A tyrosine, set in a helix near a leucine and an isoleucine, is the landmark of the site explored here. It belongs to the target, the C-terminal domain of glutathione S-transferase P 1 from the toad Bufo bufo.

Target sequence: NPREASLIDMVNDGVEDLRLKYLKMIYQNYENGKDDYVKALPTNLGHFERLLASNNEGKGFVVGAHISFADYNLVDLLHNHLVLAPDCLSGFPLLCAYVKRISSRPKLEAYLSSDAHKKRPI

The binder is a nanobody of 118 residues, starting as: ELQLVESGGGLVQAGGSLTVSCAASGRTISIYDMGWSRQAPGKERELVAVIAYSGRIFYADTVKGRFTISRDNAKNTLYLQMNSLKPEDTAMYYCAALGRGPPSRQYWGQGTQVTVSG

Computed backbone of the complex, before any changes:
């Protein structure tokens, strides 16, 4: 479905845009920039909440009827942000349910357990 | 555990070129967001370039068009090729890796000094 493929690409680009902002905060200005970054999260996360809401009332995937790479990328991003700010999804009930729903899938658990996505060493 | 060691810094004339390297051990770098930061004495640390684990690349405006970040996963090494160097590029250059988890799980090298004489 070409329309769905375009939407998947658009969602994934949005995930990567927020990831870059996160990386810049971490690498350049964590001590002074964390509070401002966290204050701005509702605006950025709100975009994803609205995208999710527009597909099957937020009860499915971010695009279409099937899981895609955009779901895996978005869930990874949300896990990073829950570590940074544990309450960041409290205003976004669809994203909160989505993270739990997608993270509990057997295939995603195997993916999250791979060398590429294991919890980082410490 | 992930360990990062920079090398390749040195003295170079303005307009010249230099490549700094970051050798990683303990873990493969392909699963990290990797980056270069730099800090001159008395200045705040500046993010120079990032290569995300996805392959997406970011450059600071101050180096865009002159610097190239790359990684060689087989050698477990991150590179920063610096061309058209200016005295303002003089700094200690640090390799960094961001682990997934708390921000306190950043991995940093010891740094390699780049000095650009003009």
């Amino acid at each position: 479905n070409p329309r769905e493929a375009s939407l998947i690409d658009m969602v994934n680009d949005g995930v990567e845009d927020l990831r870059l902002k996160y990386l810049k905060m971490i690498y350049q200005n964590y001590e002074n920039g964390k509070d401002d970054y966290v204050k701005a999260l509702p605006t950025n996360l709100g975009h994803f909440e609205r995208l999710l809401a527009s597909n099957n009332e937020g009860k499915g995937f971010v695009v279409g009827a099937h899981i895609s790479f955009a779901d895996y990328n978005l869930v990874d991003l949300l896990h990073n942000h829950l570590v940074l700010a544990p309450d960041c999804l409290s205003g976004f009930p669809l994203l909160c349910a989505y993270v739990k729903r997608i993270s509990s899938r057997p295939k995603l658990e195997a993916y999250l357990s791979s060398d590429a996505h294991k919890k980082r060493p410490i | 555990e992930l360990q990062l060691v920079e090398s390749g810094g040195g003295l170079v004339q303005a307009g010249g070129s230099l490549t700094v390297s970051c050798a990683a051990s303990g873990r493969t770098i392909s699963i990290y967001d990797m980056g270069w930061s730099r800090q001159a004495p008395g200045k705040e640390r500046e993010l120079v370039a990032v290569i995300a684990y996805s392959g997406r690349i970011f450059y600071a405006d101050t180096v865009k068009g002159r610097f190239t970040i790359s990684r060689d996963n087989a050698k477990n090494t991150l590179y920063l090729q610096m061309n058209s160097l200016k005295p303002e590029d003089t700094a200690m250059y640090y390799c960094a890796a961001l682990g997934r988890g708390p921000p306190s799980r950043q991995y940093w090298g010891q740094g390699t000094q780049v000095t650009v004489s003009g």

Residues are numbered sequentially along each chain, not by an antibody scheme. Every structure, and every verdict on whether binding rises, falls or holds, is computed rather than measured. Each step edits the template, meaning the best design so far. The starting design has no reliably predicted position on the target.

## Step 1: Positions 97 and 100

Does the nanobody bind the target better with Ala97Asp and Arg100Lys?

Result: No, predicted binding is about the same. These CDR3 edits add a negative charge and exchange one positive side chain for another. Neither version can be placed reliably on the target, so there are no contacts to compare, and the template stays.

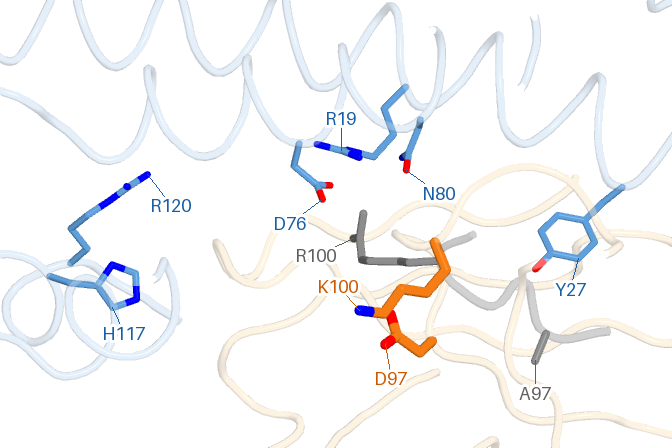
Ala97Asp and Arg100Lys, with old side chains in gray, new ones in orange, and target residues including Arg19, Tyr27 and Asn80 in blue. In every panel, a dashed line is a polar contact in that particular model; some don't hold up in repeat predictions, and the text doesn't count them.

## Step 2: Positions 33 and 99

Is the variant with Asp33Leu and Gly99Leu better, worse or tied?

Result: Worse, by prediction. One leucine removes a charge from CDR1, and the other replaces a flexible glycine in CDR3. The binding position remains uncertain, so contacts cannot explain the loss. Both edits are dropped.

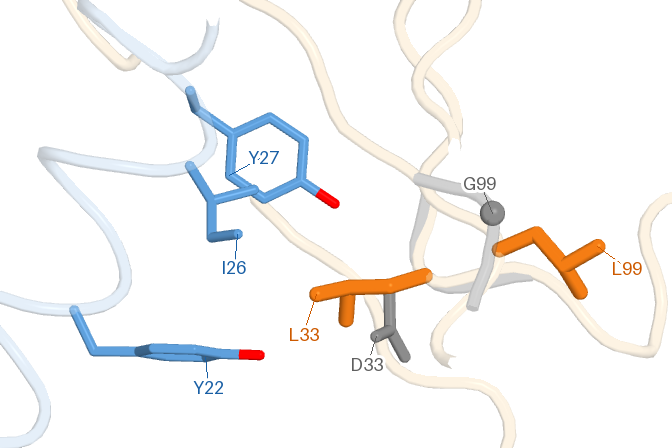
Asp33Leu and Gly99Leu with target Tyr22, Ile26 and Tyr27, the old binder overlaid on the new pose.

## Step 3: Position 27

Does Arg27Lys, in the binder's CDR1, compromise recognition of the target?

Result: No, modelled recognition is unaffected. Lysine preserves the positive charge, and the nanobody still lacks a dependable placement. The template keeps arginine.

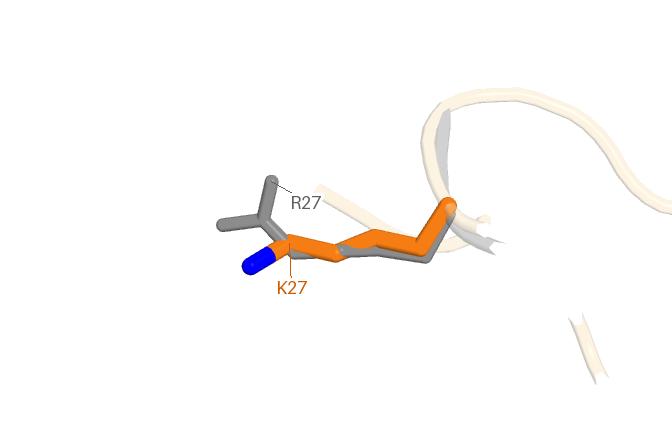
Arg27Lys, the old binder overlaid on the new pose, with no target residue near enough to draw.

## Step 4: Position 100

Does Arg100Trp cost us anything in binding?

Result: Yes, predicted binding falls. A large aromatic side chain replaces a charged one in CDR3, but no trustworthy interface emerges to show why it does worse. The edit is set aside.

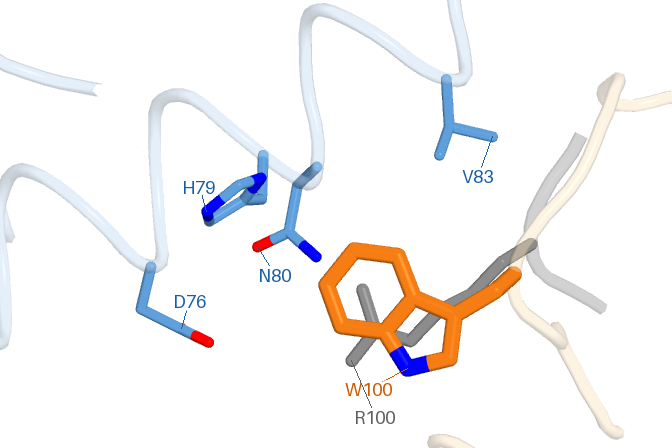
Arg100Trp with target Asp76, His79, Asn80 and Val83, the old binder overlaid on the new pose.

## Step 5: Positions 98 and 100

Does the nanobody bind better with Leu98Val and Arg100Glu?

Result: No, it is predicted to bind worse. The pair shortens a hydrophobic side chain and reverses a charge. With the placement unresolved and the edits made together, neither can be blamed alone. Neither is kept.

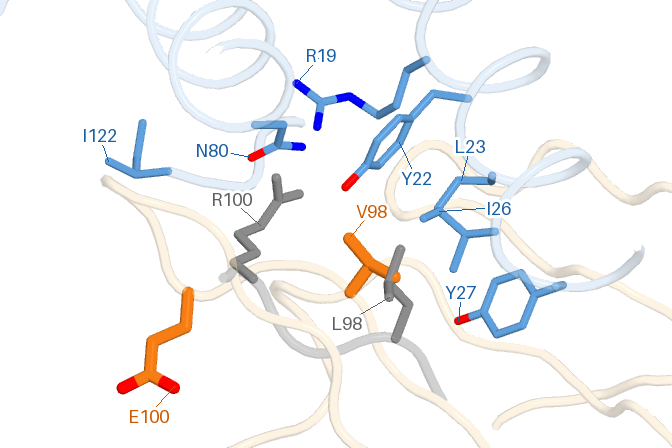
Leu98Val and Arg100Glu with target residues including Tyr22, Leu23, Ile26 and Tyr27.

## Step 6: Position 97

Which tag fits Ala97Ile: better, worse or tie?

Result: A computed tie. Extra hydrophobic bulk at the base of CDR3 leaves the binding position undefined, and the template retains alanine.

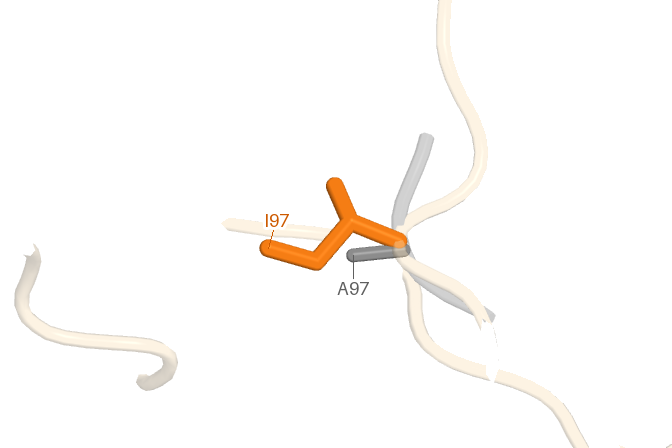
Ala97Ile, the old binder overlaid on the new pose, with no target residue within drawing range.

## Step 7: Positions 33 and 100

Do Asp33Gly and Arg100Met compromise recognition?

Result: No, predicted recognition is much the same. Removing a charge from each of CDR1 and CDR3 yields no clear placement, so the starting design remains the template.

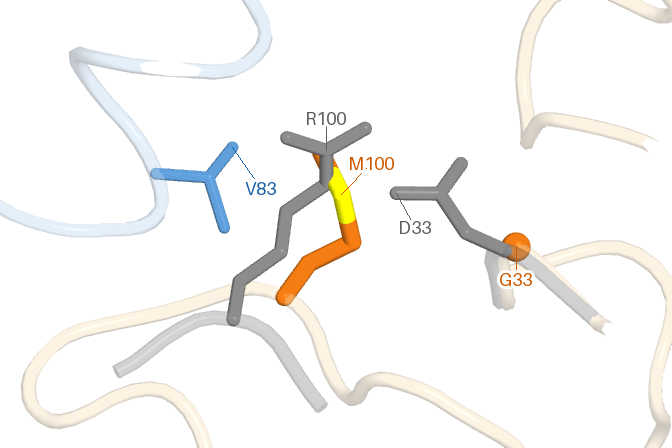
Asp33Gly and Arg100Met with target Val83, the old binder overlaid on the new pose.

## Step 8: Position 52

Does Ala52Met cost us any binding?

Result: No, it brings a large predicted gain. The nanobody now takes a well-defined position, with Met52 in CDR2 resting against target Leu23. Methionine's long, flexible, nonpolar side chain plausibly reaches a hydrophobic surface that alanine cannot. This lone edit earns the credit and enters the template.

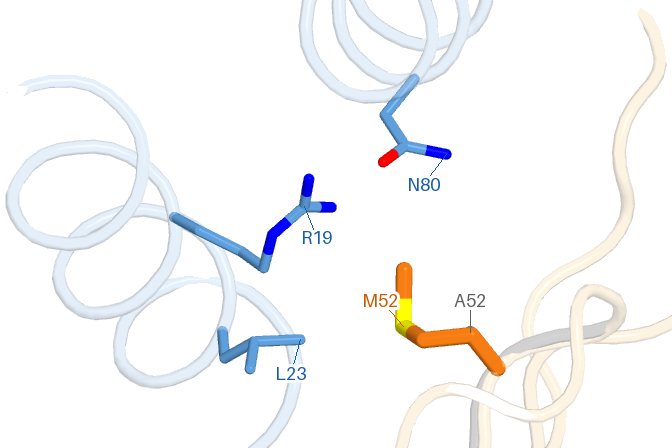
Ala52Met with target Arg19, Leu23 and Asn80, the old binder overlaid on the new pose.

## Step 9: Positions 50 and 52

Does the nanobody bind better with Val50Ile and Met52Tyr?

Result: No, predicted binding is far worse. In the template, Val50 lies against target Tyr27 and Met52 against target Leu23. Enlarging both CDR2 side chains leaves the nanobody without a reliable placement. Crowding is a possible cause, though either edit could be responsible. Both are discarded.

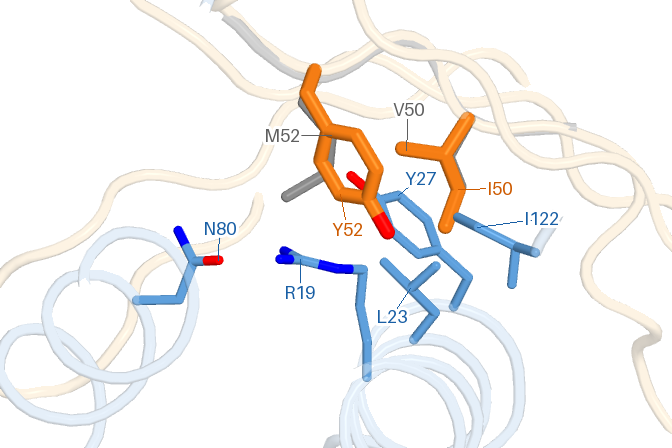
Val50Ile and Met52Tyr with target residues including Leu23 and Tyr27, the variant overlaid on the earlier pose.

## Step 10: Position 104

Does Ser104Ala come out better, worse or tied?

Result: Tied, as modelled. Ser104 in CDR3 has no consistent partner, whereas alanine meets target Val83 and forms backbone hydrogen bonds to target Tyr30 and the Val83 backbone. Added contacts evidently need not improve the prediction. The template is unchanged.

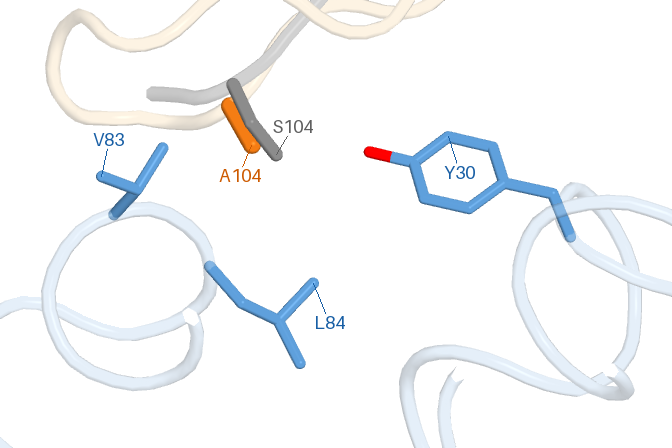
Ser104Ala with target Tyr30, Val83 and Leu84.

## Step 11: Positions 52 and 106

Do Met52Ala and Gln106Arg compromise recognition?

Result: Yes, predicted recognition suffers. Binder residue 52 gives up target Leu23 and only grazes Glu16. In CDR3, Arg106 leans on target Tyr27, where glutamine merely brushed Ile26 and Tyr27. Step 8 suggests that losing methionine matters, although this pair does not isolate it. Neither edit is adopted.

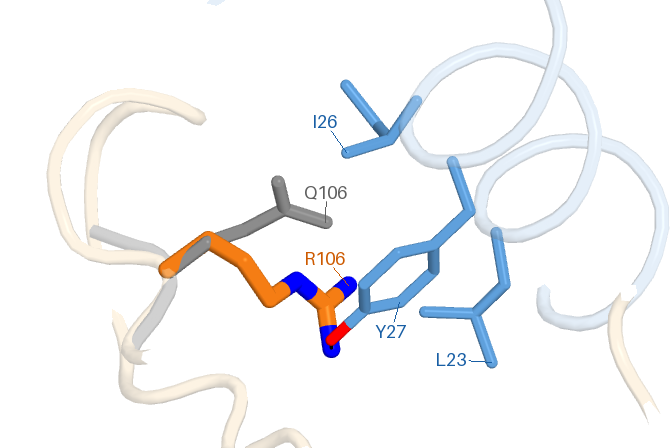
Gln106Arg with target Leu23, Ile26 and Tyr27, the old binder overlaid on the new pose.

## Step 12: Positions 104 and 106

Do Ser104Arg and Gln106Met cost us anything?

Result: No cost; computed binding holds. The nanobody shifts, and its previously idle position 104 now meets target Val83, hydrogen-bonds to Tyr22 and bonds through its backbone to Tyr30. Met106 replaces glutamine's glancing contact with packing against target Ile26, Tyr27 and Tyr30. The contacts do not explain why this fuller interface only ties. The template stays.

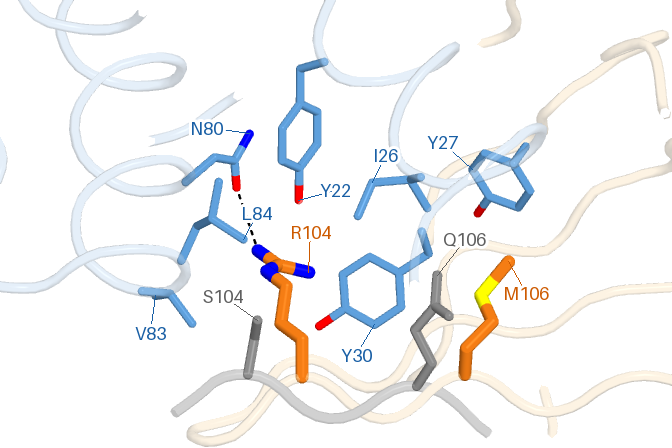
Ser104Arg and Gln106Met with target residues including Tyr22, Ile26, Tyr27, Tyr30 and Val83.

## Step 13: Positions 98 and 104

Does the nanobody bind better with Leu98Phe and Ser104Pro?

Result: Yes, it is predicted to bind better. The pose changes: where Leu98 met target Tyr22, Phe98 lies against Ile26 and Tyr30. Pro104 reaches target Val83, as does the binder's unedited Arg100. The aromatic ring may suit this hydrophobic patch, and proline may stiffen CDR3, but this step cannot divide the credit. Both edits join Met52 in the template.

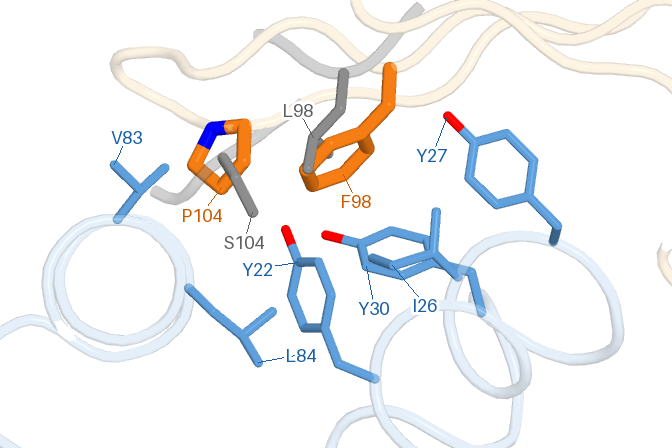
Leu98Phe and Ser104Pro with target residues including Tyr22, Ile26, Tyr30 and Val83.

## Step 14: Position 33

How would you tag Asp33Tyr: better, worse or tie?

Result: Worse, by a large predicted margin. Asp33 only skims target Tyr27, while tyrosine hydrogen-bonds to target Arg19 and presses on Leu23. The nanobody moves, however. Its Phe58 gains target Lys24 and its Arg56 escapes the like charge of target Arg19, but framework Ser37 loses its hydrogen bond to the target's Tyr27 backbone, and framework Leu47 loses target Leu23. The bulky ring seems to win local contacts at the framework's expense. Aspartate stays.

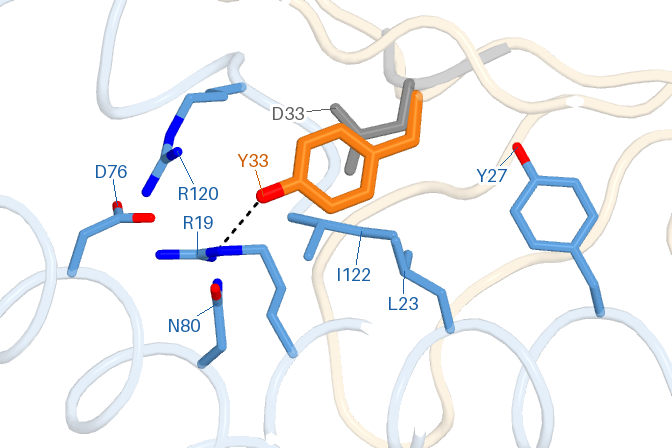
Asp33Tyr with target residues including Arg19, Leu23 and Tyr27, the old binder overlaid on the new pose.

## Step 15: Position 52

Does Met52Arg compromise recognition?

Result: Yes, modelled recognition is severely compromised. In this template, Met52 makes only light contact with target Leu23 and Asn80. Arginine forms a salt bridge with target Asp76 and a hydrogen bond to Asn80, but brings its positive charge close to target Arg19. The pose shifts, putting binder Tyr53 and Arg100 against target Arg120. Repulsion and the cost of shielding a charge from water may outweigh these additions. Methionine is retained.

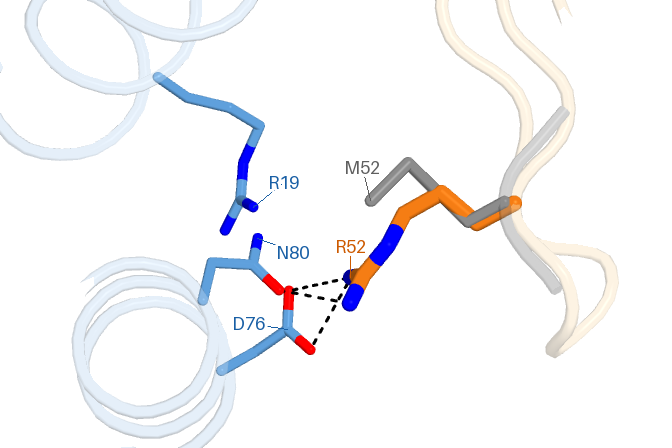
Met52Arg with target Arg19, Asp76 and Asn80, the old binder overlaid on the new pose.

## Step 16: Positions 105 and 106

Do Arg105Lys and Gln106Ile cost us any binding?

Result: No, predicted binding improves. Arg105 had no steady partner, and lysine just brushes target Tyr30. Gln106 touched that tyrosine and hydrogen-bonded to the target's Ile26 backbone; isoleucine gives up the bond and nestles against Ile26, Tyr27 and Tyr30. Elsewhere, new hydrogen bonds join the binder's Asp33 backbone to target Tyr27, and binder Lys64 to the target's Ile122 backbone. Better hydrophobic fit is a reasonable inference, though neither edit is tested alone. Both enter the template.

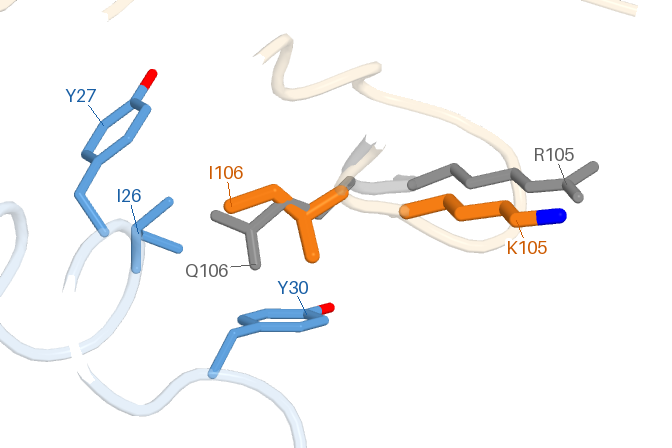
Arg105Lys and Gln106Ile with target Ile26, Tyr27 and Tyr30.

## Step 17: Positions 52 and 100

Does the nanobody bind better with Met52Gln and Arg100Tyr?

Result: No, expected binding is about the same. Like methionine, Gln52 touches the target only lightly, here at Arg19, Asp76 and Asn80. Tyr100 keeps arginine's contact with target Val83, adds Arg120 and hydrogen-bonds to Asn80. As the nanobody shifts, its Arg56 trades target His117 for Arg19, its Phe58 trades target Arg19 for Leu20, and its Asp33 loses the bond to target Tyr27. Gains and losses may simply cancel. The template stands.

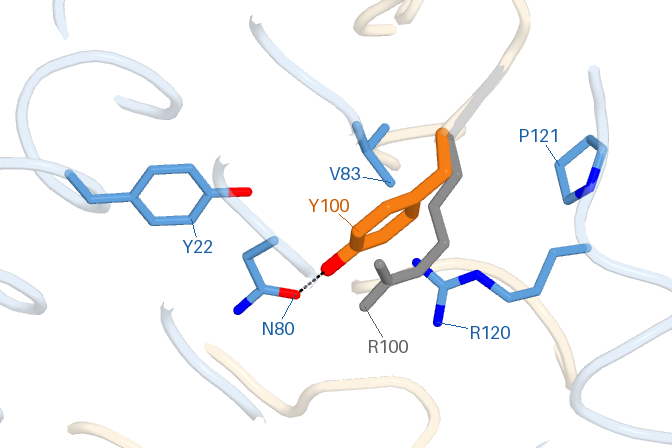
Arg100Tyr with target residues including Asn80, Val83 and Arg120, the old binder overlaid on the new pose.

## Step 18: Position 98

Is Phe98Leu better, worse or a tie?

Result: Worse, in the prediction. Leucine keeps target Ile26 but loses Tyr30. Binder Met52 gains target Leu23, and binder Arg56 gains target Lys118 and a bond to the Arg120 backbone. Against that, binder Val50, Phe58 and Lys64 lose contacts with target Leu23, Arg19 and Ile122, respectively. This reversal isolates a benefit of phenylalanine, probably because its ring spans both Ile26 and Tyr30. Phe98 stays.

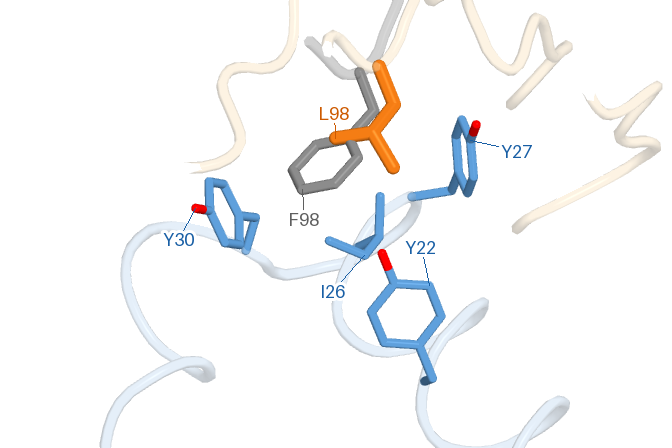
Phe98Leu with target Tyr22, Ile26, Tyr27 and Tyr30.

## The final design

The best design is the template from step 16, carrying Ala52Met, Leu98Phe, Ser104Pro, Arg105Lys and Gln106Ile. It has a confidently modelled interface and is predicted to bind far better than the start.

Final sequence: ELQLVESGGGLVQAGGSLTVSCAASGRTISIYDMGWSRQAPGKERELVAVIMYSGRIFYADTVKGRFTISRDNAKNTLYLQMNSLKPEDTAMYYCAAFGRGPPPKIYWGQGTQVTVSG

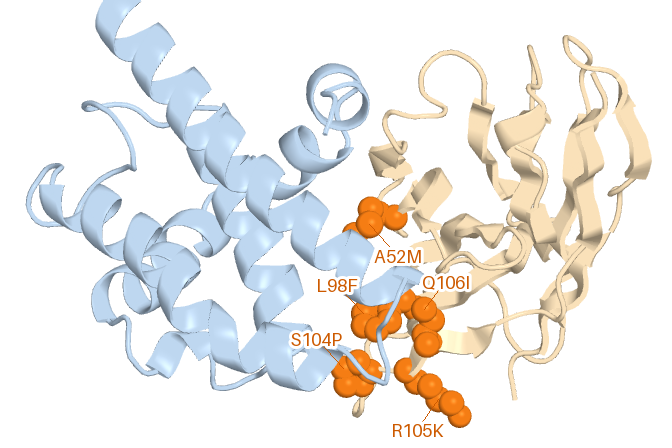
The whole final complex, with the target pale blue, the binder pale orange, and side chains that differ from the start as orange spheres.

## What this target wants

The predictions favor hydrophobic cover over target Leu23, Ile26, Tyr27 and Tyr30. Tyr27 is the hub: binder Leu47, Val50, Ala96, Ile106 and Trp108 surround it, while Ser37 and the Asp33 backbone supply hydrogen bonds. At the margins, binder Arg56 forms a salt bridge with target Glu16, and binder Phe58 and Lys64 reach target Ile122.

In CDR3, the predictions favor an aromatic phenylalanine over leucine at 98. Isoleucine at 106 and proline at 104, the latter against target Val83, also belong to the favored design, though each arrives with another edit. At binder position 52, a flexible, uncharged side chain of moderate size appears to suit best: methionine gives the large predicted gain despite its light contact in the final model, and glutamine ties when paired with Tyr100.

The predictions argue against arginine at 52 near target Arg19, a bulky tyrosine at 33, and enlarging 50 and 52 together. They also reward judging the whole interface, since an edit can gain a hydrogen bond or salt bridge and still lower predicted binding.